The target was an IS4 family transposase.

Target sequence: MAEVDLLDFIRNCKRLAKQALGTDAGKPIFGGLARGKHLVIHGYRLEDDHSYRETENRLRCFSELREILELDLSDVPDFSTIYKSFDRFNMTIWRALLRV

Starting binder sequence: DDELLERLRRMLKRWTRKEAFMLIMLYLALAMQNGEDVDEALELYEFVIEEAEEDDDYDEEEEEMMEELREGLEKYRRRQRQ

Predicted complex (target, then binder):
């Protein structure tokens, strides 16, 4: 039950990221992984209140999460990549989210 | 109610202010887009913003995020009246 609600939140975040960022959602922001995917990963991390290490572990272990993100197992970022990507979001992205 | 208090504790104690602002922005953006009721998240906005202003220790990016949040809240409230 809680896991279904979480997946819906993640799907909503993915839709929001595409709408807010448009074609920029597919552009990398850090390490080659798309900025829209980084945005959704952090939304998931905060909604479920996971550490960076736990976030990586769940991305590797939970295939439904990867399916929504369209993320191959080999492309799952390690926890340090996830940590560093948060600092790469800027006011352009924040403004885009709130103007949709 | 206890869930709201736990989220506030996380936002104020465990997370950075920017992390709290990000999740609140996601909730507000989803509400405006889908017409969903996110009164709980909006109460979190008000509380987190007030705590940040009382501390008077936020940086320029945090200040800009707070401005965008307040503008988004005003936009959401206008939509609720229609």
């Amino acid at each position: 039950m809680a896991e279904v609600d979480l997946l819906d939140f993640i799907r909503n975040c993915k839709r929001l990221a595409k709408q807010a960022l448009g074609t920029d959602a597919g552009k990398p922001i850090f390490g080659g992984l798309a900025r829209g995917k980084h945005l959704v990963i952090h939304g998931y991390r905060l909604e479920d209140d996971h550490s960076y290490r736990e976030t990586e572990n769940r991305l590797r272990c939970f295939s439904e999460l990867r399916e929504i993100l369209e993320l191959d197992l080999s492309d799952v970022p390690d926890f340090s990549t996830i940590y560093k990507s948060f600092d790469r979001f800027n006011m352009t992205i924040w403004r885009a989210l709130l103007r949709v | 109610d206890d869930e709201l208090l736990e989220r506030l504790r996380r936002m104020l104690k465990r997370w950075t202010r920017k992390e709290a602002f990000m999740l609140i922005m996601l909730y507000l953006a989803l509400a405006m887009q889908n017409g969903e009721d996110v009164d709980e998240a909006l109460e979190l906005y008000e509380f987190v913003i007030e705590e940040a202003e009382e501390d008077d220790d936020y940086d320029e990016e945090e200040e800009e995020m707070m401005e965008e949040l307040r503008e988004g809240l005003e936009k959401y409230r206008r939509r609720q009246r229609q």

All structures and binding effects described here are model predictions, not experimental findings.

The first candidate added Arg7Leu/Glu61Arg to the starting binder, which served as the current lead. Binder Arg7 had formed a salt bridge with target Glu47, and binder Glu61 had rested against target Met91. Of the two designs, the lead was predicted to be by far the better binder. Neither new side chain kept a steady hold on the target, and binder Glu64 also left Met91. Either the lost charge pair or the lost packing could have been responsible.

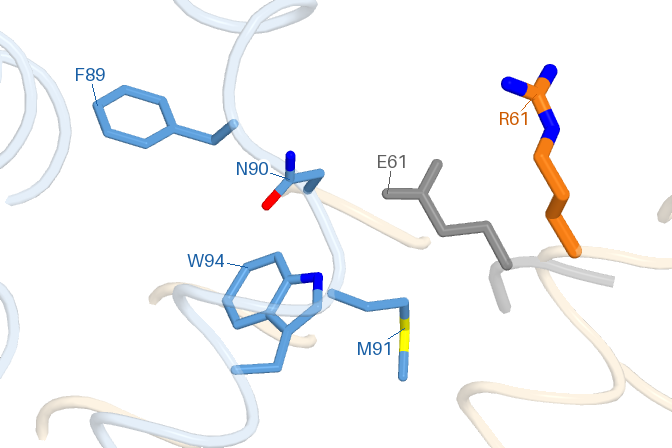
Glu61Arg, with the old side chain in gray, the new one in orange, and target Phe89, Asn90, Met91 and Trp94 in blue. Only one of the repeated predictions is pictured each time, with dashes for its possible hydrogen bonds; the text goes by what most predictions agree on, which may be fewer bonds.

Tyr27Pro/Leu28Phe changed neighbors in binder helix 2. The tyrosine had touched target Phe9 and hydrogen-bonded to Glu47, while the leucine had touched target Leu98. Predicted binding was greatly weakened relative to the lead. The binder could not be placed with confidence. Proline lacks the backbone hydrogen a helix needs and was the likelier cause, although it was not tested alone.

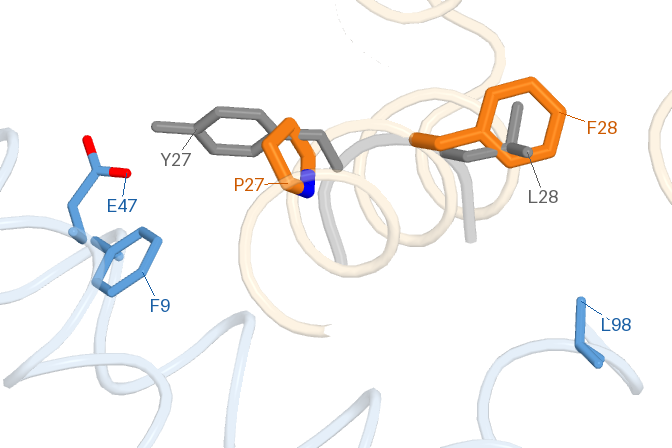
Tyr27Pro/Leu28Phe with target Phe9, Glu47 and Leu98.

Gln33Leu/Met65His replaced a helix 2 glutamine hydrogen-bonded to target Gln19 and a helix 4 methionine lying against target Met91 and Trp94. Modelled association was strongly disfavored relative to the lead. No reliable binding geometry emerged. A polar histidine may have suited that hydrophobic patch poorly, but losing the glutamine's hydrogen bond could also have mattered.

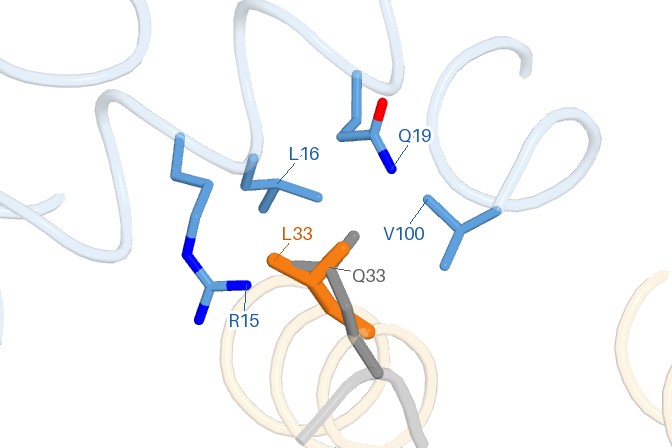
Gln33Leu with target Arg15, Leu16, Gln19 and Val100.

Arg10Leu/Met25Ala changed a helix 1 arginine that packed and paired with target Asp49, and a helix 2 methionine covering target Trp94 and Leu98. Engagement was predicted to fade compared with the lead. Binder Leu10 made no lasting contact and Ala25 reached only Trp94, though binder Leu26 now met target Leu97. The missing salt bridge and thinner hydrophobic cover were both plausible costs.

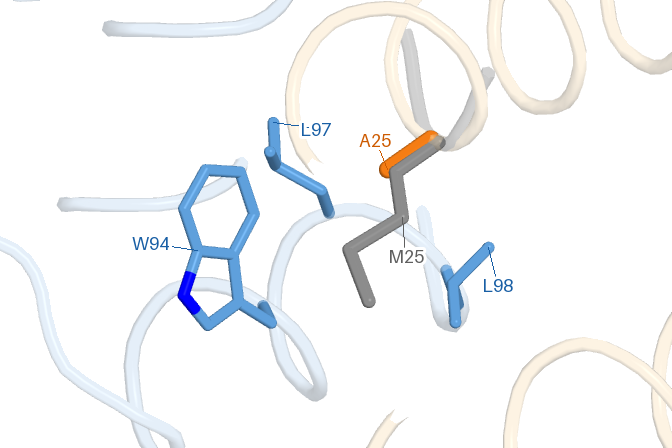
Met25Ala with target Trp94, Leu97 and Leu98.

Glu19Asn/Glu61Ala replaced two binder glutamates. Glu19, in helix 2, had formed a salt bridge with target Arg45, hydrogen-bonded to Tyr52 and lain against Leu46 and Phe86. Glu61, in helix 4, had touched target Met91. Between this candidate and the lead, the predictions heavily favored the lead. The complex was too uncertain to interpret, but a shorter, neutral asparagine could not have preserved the salt bridge.

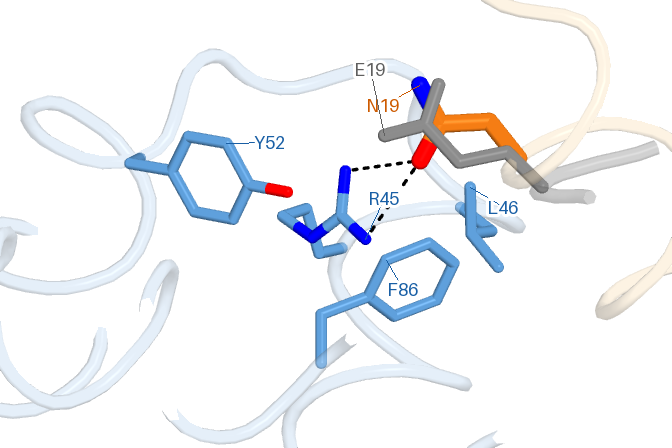
Glu19Asn with target Arg45, Leu46, Tyr52 and Phe86.

In Lys18Asn/Glu64Met, the helix 2 lysine had leaned on target Phe86, and the helix 4 glutamate had touched target Met91 and paired with Arg95. The computed call was much weaker binding than the lead's. With no dependable placement, the reason remained a guess: asparagine offers less hydrocarbon to an aromatic ring than lysine does, and methionine has no charge for an arginine.

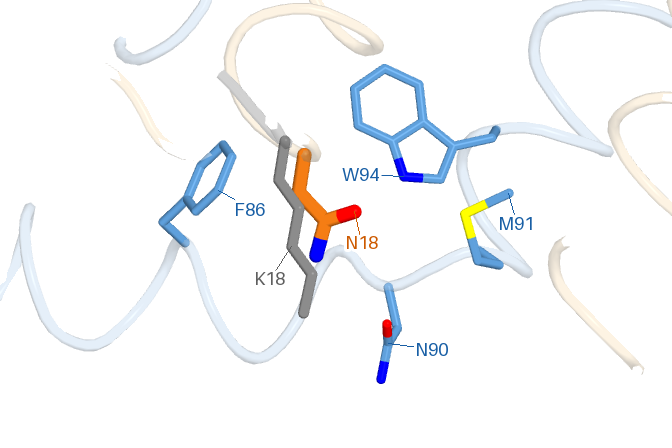
Lys18Asn with target Phe86, Asn90, Met91 and Trp94.

Leu23Phe/Leu30Met changed two helix 2 leucines, the first touching target Leu46 and the second target Phe9, Asn12 and Leu16. Association was predicted to be less favorable than for the lead. Binder Phe23 kept Leu46, but Met30 lost Leu16, and binder Tyr27 let go of target Phe9 and Glu47. This disturbance along helix 2 apparently outweighed a new hydrogen bond from binder Tyr76 to the backbone of target Leu98.

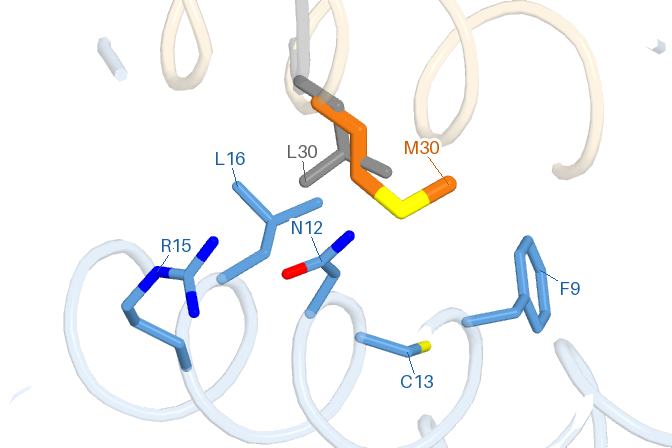
Leu30Met with target Phe9, Asn12, Cys13, Arg15 and Leu16.

Glu19Trp/Glu68Tyr exchanged the glutamate bonded to target Arg45 and Tyr52, along with a helix 4 glutamate that touched target Met91 and paired with Arg95. Modelled engagement fell sharply from that of the lead. No trustworthy complex was obtained. As with asparagine, tryptophan removed the charge at binder position 19, suggesting that the acid mattered, though both replacements came with a second mutation.

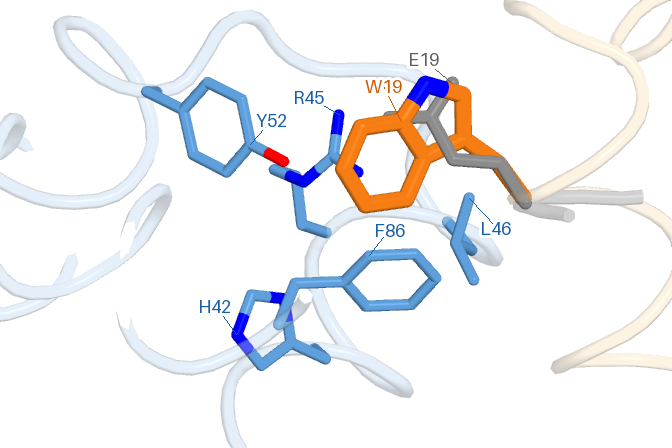
Glu19Trp with target His42, Arg45, Leu46, Tyr52 and Phe86.

Arg14Asn/Met65Phe altered a helix 1 arginine paired with target Asp49 and the methionine on target Met91 and Trp94. Of the two designs, the better predicted binder was the lead. Binder Phe65 kept the methionine's partners and added target Arg95 and Leu98, but binder Asn14 had no stable contact and Glu64 slipped off target Met91. The wider packing may not have repaid the lost salt bridge.

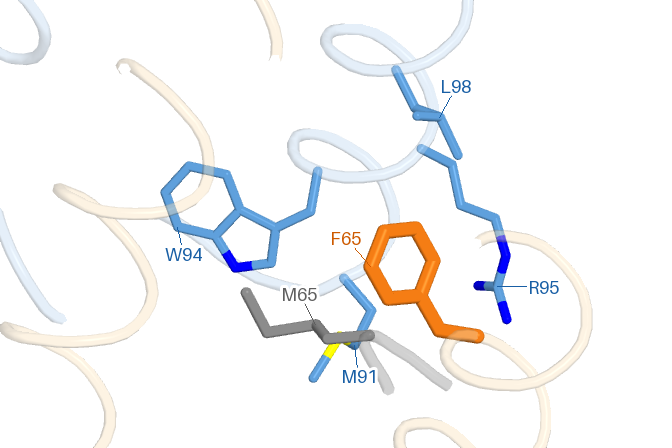
Met65Phe with target Met91, Trp94, Arg95 and Leu98, the old binder superimposed on the new pose.

Met22Ile/Gln33Leu changed a helix 2 methionine nestled among target Leu39, His42, Leu46, Phe86 and Trp94, and the glutamine bonded to target Gln19. Binding was computed to be far weaker than the lead's. Binder Ile22 gave up Leu39, His42 and Trp94 for target loop residues Phe89 and Asn90. Binder Leu33 lay against target Arg15, Leu16 and Gln19 without the hydrogen bond. The shorter, branched isoleucine probably reached less deeply, although Gln33Leu had now appeared in two large setbacks.

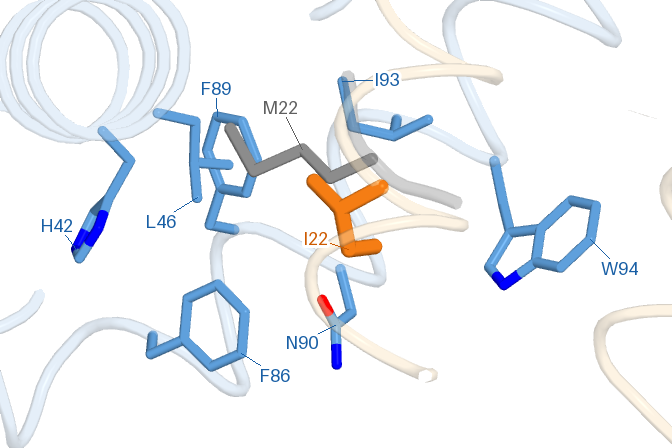
Met22Ile with target His42, Leu46, Phe86, Phe89, Asn90 and Trp94.

Arg7Lys/Phe21Leu replaced the arginine paired with target Glu47 and a helix 2 phenylalanine with no consistent target contact. Predicted association was favored over the starting design, and this candidate became the current lead. Binder Lys7 only grazed Glu47 and Leu21 stayed off the target, while binder Glu61 gained a hydrogen bond to target Trp94. Contacts at the mutated sites did not explain the gain, which may have been indirect.

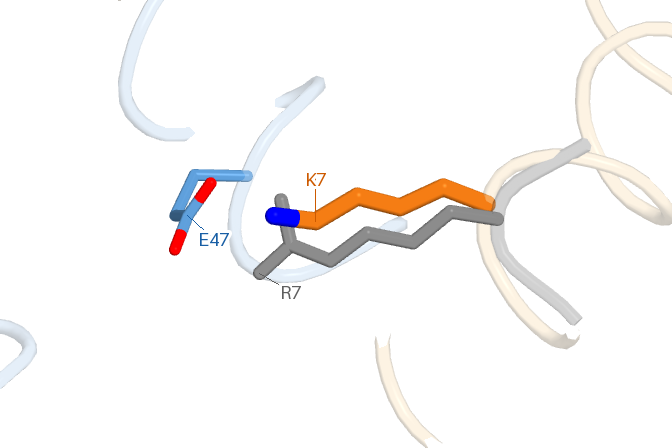
Arg7Lys with target Glu47.

In Leu26Tyr/Leu69Thr, the helix 2 leucine had only brushed target Phe9, Cys13, Leu16, Gly43 and Leu97, and the helix 4 leucine had rested on target Leu98. Engagement was expected to drop steeply from the new lead. Binder Tyr26 nevertheless packed against target Cys13, Leu39, Gly43 and Leu97 and hydrogen-bonded to the backbone of Leu39 and Gly43, while binder Thr69 bonded to target Trp94. However, binder Arg10 lost target Asp49, and binder Met22 lost Leu39. Burying hydroxyl groups and making room for the ring may have cost more than the new bonds returned.

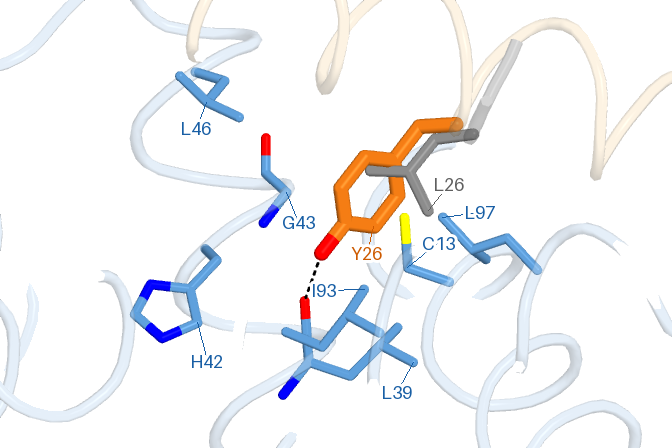
Leu26Tyr with target Cys13, Leu39, Gly43 and Leu97.

Glu3Asp/Arg14Pro changed a helix 1 glutamate with no regular target partner and the arginine at position 14 that paired with target Asp49. Of this candidate and the lead, the lead was modelled as much the better binder. Binder Asp3 remained uninvolved and Pro14 scarcely reached Asp49. Binder Arg10 also lost Asp49, and binder Tyr27 came off target Phe9. Beyond removing a charge, proline probably distorted helix 1.

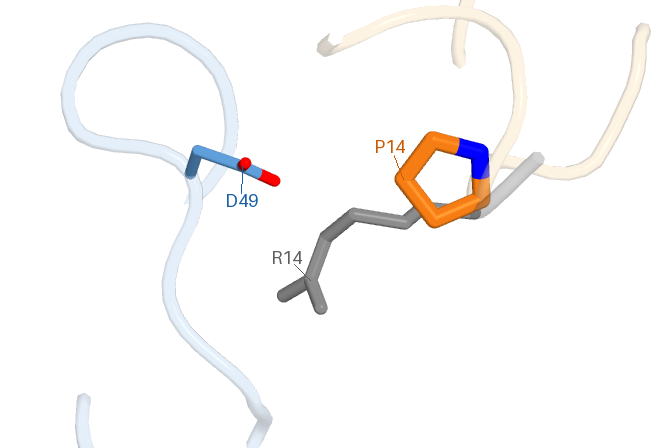
Arg14Pro with target Asp49.

Met11Ile/Met22Phe replaced a helix 1 methionine without steady target contact and the methionine among target Leu39, His42, Leu46, Phe86 and Trp94. Predicted binding improved, making this candidate the current lead. Binder Phe22 kept all those partners and added target Gly43 and Leu97. Binder Ile11 met target Leu46, binder Trp15 gained target Ser51 and Tyr52, and binder Lys7 bonded to the backbone of target Glu47. The ring likely filled the pocket more fully than methionine or isoleucine, but its share could not be separated from that of Ile11.

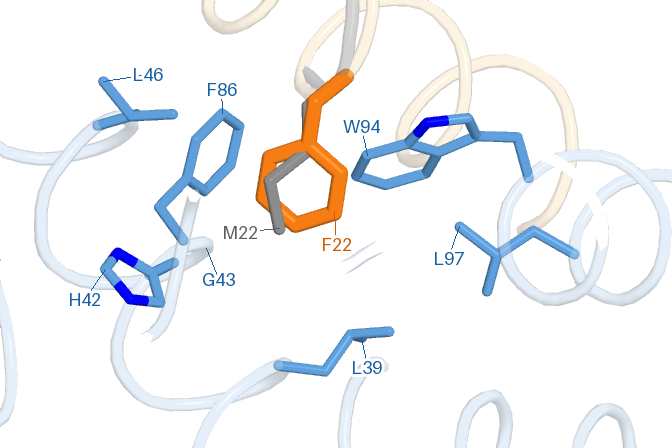
Met22Phe with target Leu39, His42, Gly43, Leu46, Phe86, Trp94 and Leu97.

Asp1Ser/Glu68Leu changed the binder's first residue, which had no stable target contact, and the helix 4 glutamate that packed and paired with target Arg95. Computed association was more favorable than the lead's, and both mutations were carried forward. Binder Ser1 stayed free, while Leu68 lay against target Trp94, Arg95 and Leu98. Covering that largely hydrophobic surface seemed worth more than the salt bridge, even though some packing lapsed, including binder Phe22 on target Leu97 and binder Leu23 on target Leu46. A contribution from Ser1 could not be excluded.

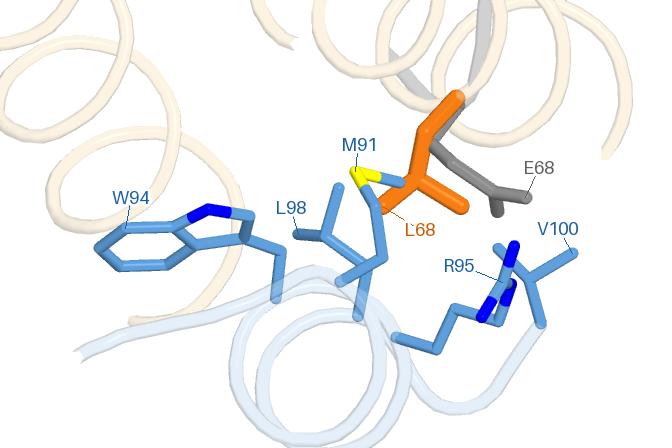
Glu68Leu with target Met91, Trp94, Arg95, Leu98 and Val100.

In Ala29Ser/Glu61Asn, the helix 2 alanine had touched target Leu16, and the glutamate had touched target Met91 and hydrogen-bonded to Trp94. Engagement was predicted to decline from the current lead. Binder Ser29 retained Leu16 and bonded to the backbone of target Leu97, but binder Asn61 lost both of the glutamate's partners. Asparagine was perhaps too short, and the serine's bond may not have repaid the removal of water from its hydroxyl.

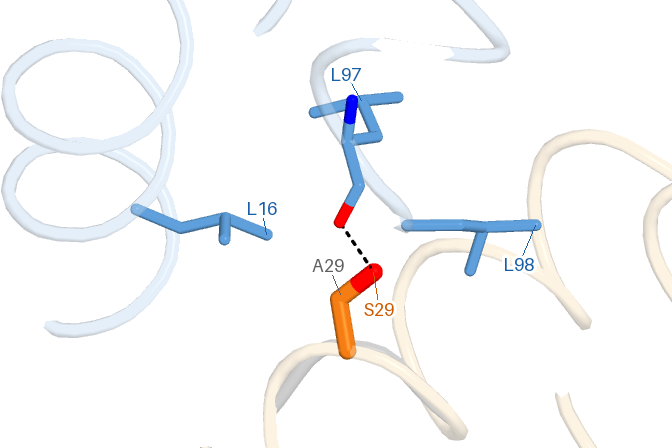
Ala29Ser with target Leu16, Leu97 and Leu98.

Met25Thr/Met32Lys replaced two helix 2 methionines on target Leu98, the first of which also covered Trp94. Between the two designs, the lead was expected to bind better. Binder Thr25 touched target Leu97 and Leu98 but not Trp94, and binder Lys32 bonded to the backbone of target Leu98 and Val100. Farther away, binder Ile11 left target Leu46, and binder Glu6 approached the like-charged target Asp49. The polar replacements seemed to sacrifice hydrophobic cover and shift the binder's seating.

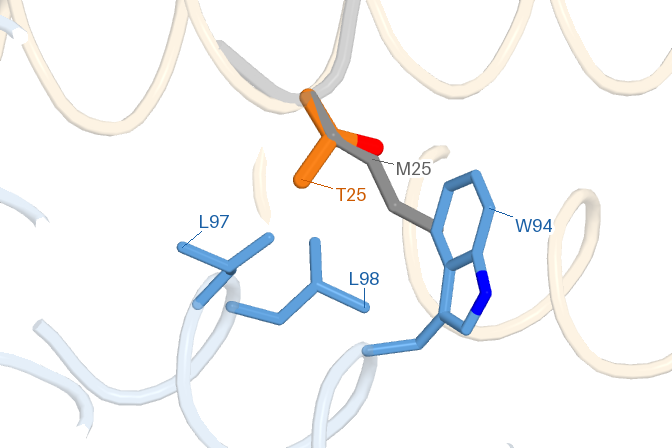
Met25Thr with target Trp94, Leu97 and Leu98.

Trp15Arg/Met65Leu changed a loop tryptophan lying on target Leu46, Ser51 and Tyr52, and the helix 4 methionine then touching target Trp94. The modelled call was weaker binding than the lead's. Binder Arg15 paired with target Asp49 and bonded to the His50 backbone, but sat near the positive target Arg45. Binder Leu65 touched target Met91 and Trp94, while binder Ile11 lost target Leu46 and binder Glu61 lost Met91. Repulsion and the missing aromatic packing were the likeliest costs.

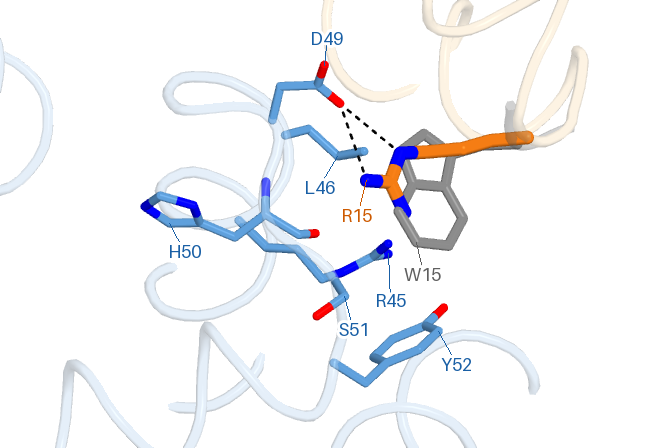
Trp15Arg with target Arg45, Leu46, Asp49, His50, Ser51 and Tyr52.

Leu26Met/Tyr27His replaced the leucine that lightly touched target Phe9, Cys13, Leu16, Leu39 and Gly43, and the tyrosine engaging target Phe9 and Glu47. Association was predicted to be heavily disfavored relative to the lead. Binder Met26 settled against target Cys13, Leu16 and Leu97, and binder His27 kept both of the tyrosine's interactions. Binder Met32 lost target Leu98, but the contacts did not account for so large a drop.

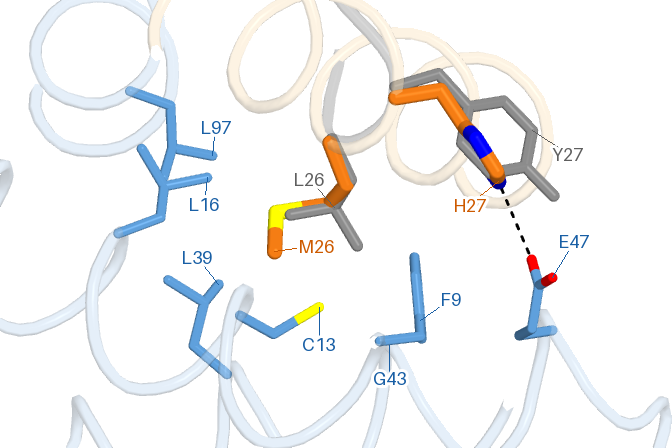
Leu26Met/Tyr27His with target Phe9, Cys13, Leu16, Glu47 and Leu97.

The best design overall carried Asp1Ser/Arg7Lys/Met11Ile/Phe21Leu/Met22Phe/Glu68Leu. It was predicted to bind far better than the starting design, with a confidently modelled interface.

Final binder sequence: SDELLEKLRRILKRWTRKEALFLIMLYLALAMQNGEDVDEALELYEFVIEEAEEDDDYDEEEEEMMELLREGLEKYRRRQRQ

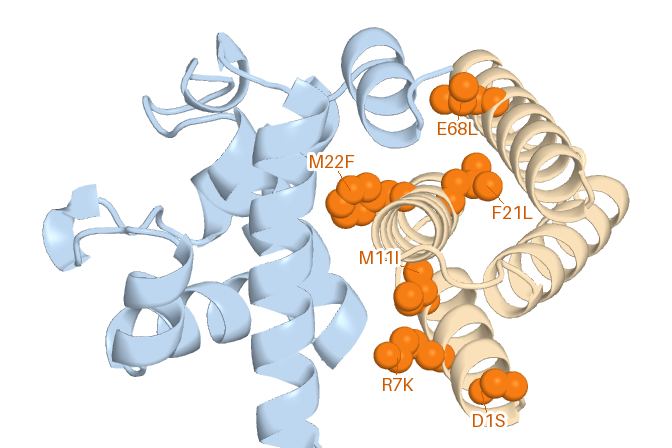
The final complex, with the target in pale blue, the binder in pale orange and side chains that differ from the start as orange spheres.

Because mutations came in pairs, preferences at single positions remained inferences. The predictions favored a largely hydrophobic helix 2 at the center of the interface, with binder Phe22 in the pocket lined by target Leu39, His42, Gly43, Leu46, Phe86 and Trp94. Binder Tyr27, Ala29 and Leu30 covered the surface around target Phe9 and Leu16. Binder Met25, Leu28 and Met32, joined by Met65, Leu68 and Leu69 from helix 4, supplied nonpolar cover around target Trp94 and Leu98, while binder Ile11 and Trp15 closed over target Leu46.

Around that core, the predictions favored matched polar partners: binder Glu19 for target Arg45 and Tyr52, positive side chains at binder positions 7, 10 and 14 for target Glu47 and Asp49, binder Gln33 for target Gln19, and binder Glu61 for target Met91 and Trp94. They disfavored candidates that removed those partners, put proline in a helix, or placed small or polar side chains on the hydrophobic face. Neither tyrosine nor methionine was favored at binder position 26 despite closer packing, so added contacts alone were a poor guide. The favored route was fuller hydrophobic packing that left the salt bridges to target Arg45 and Asp49 intact.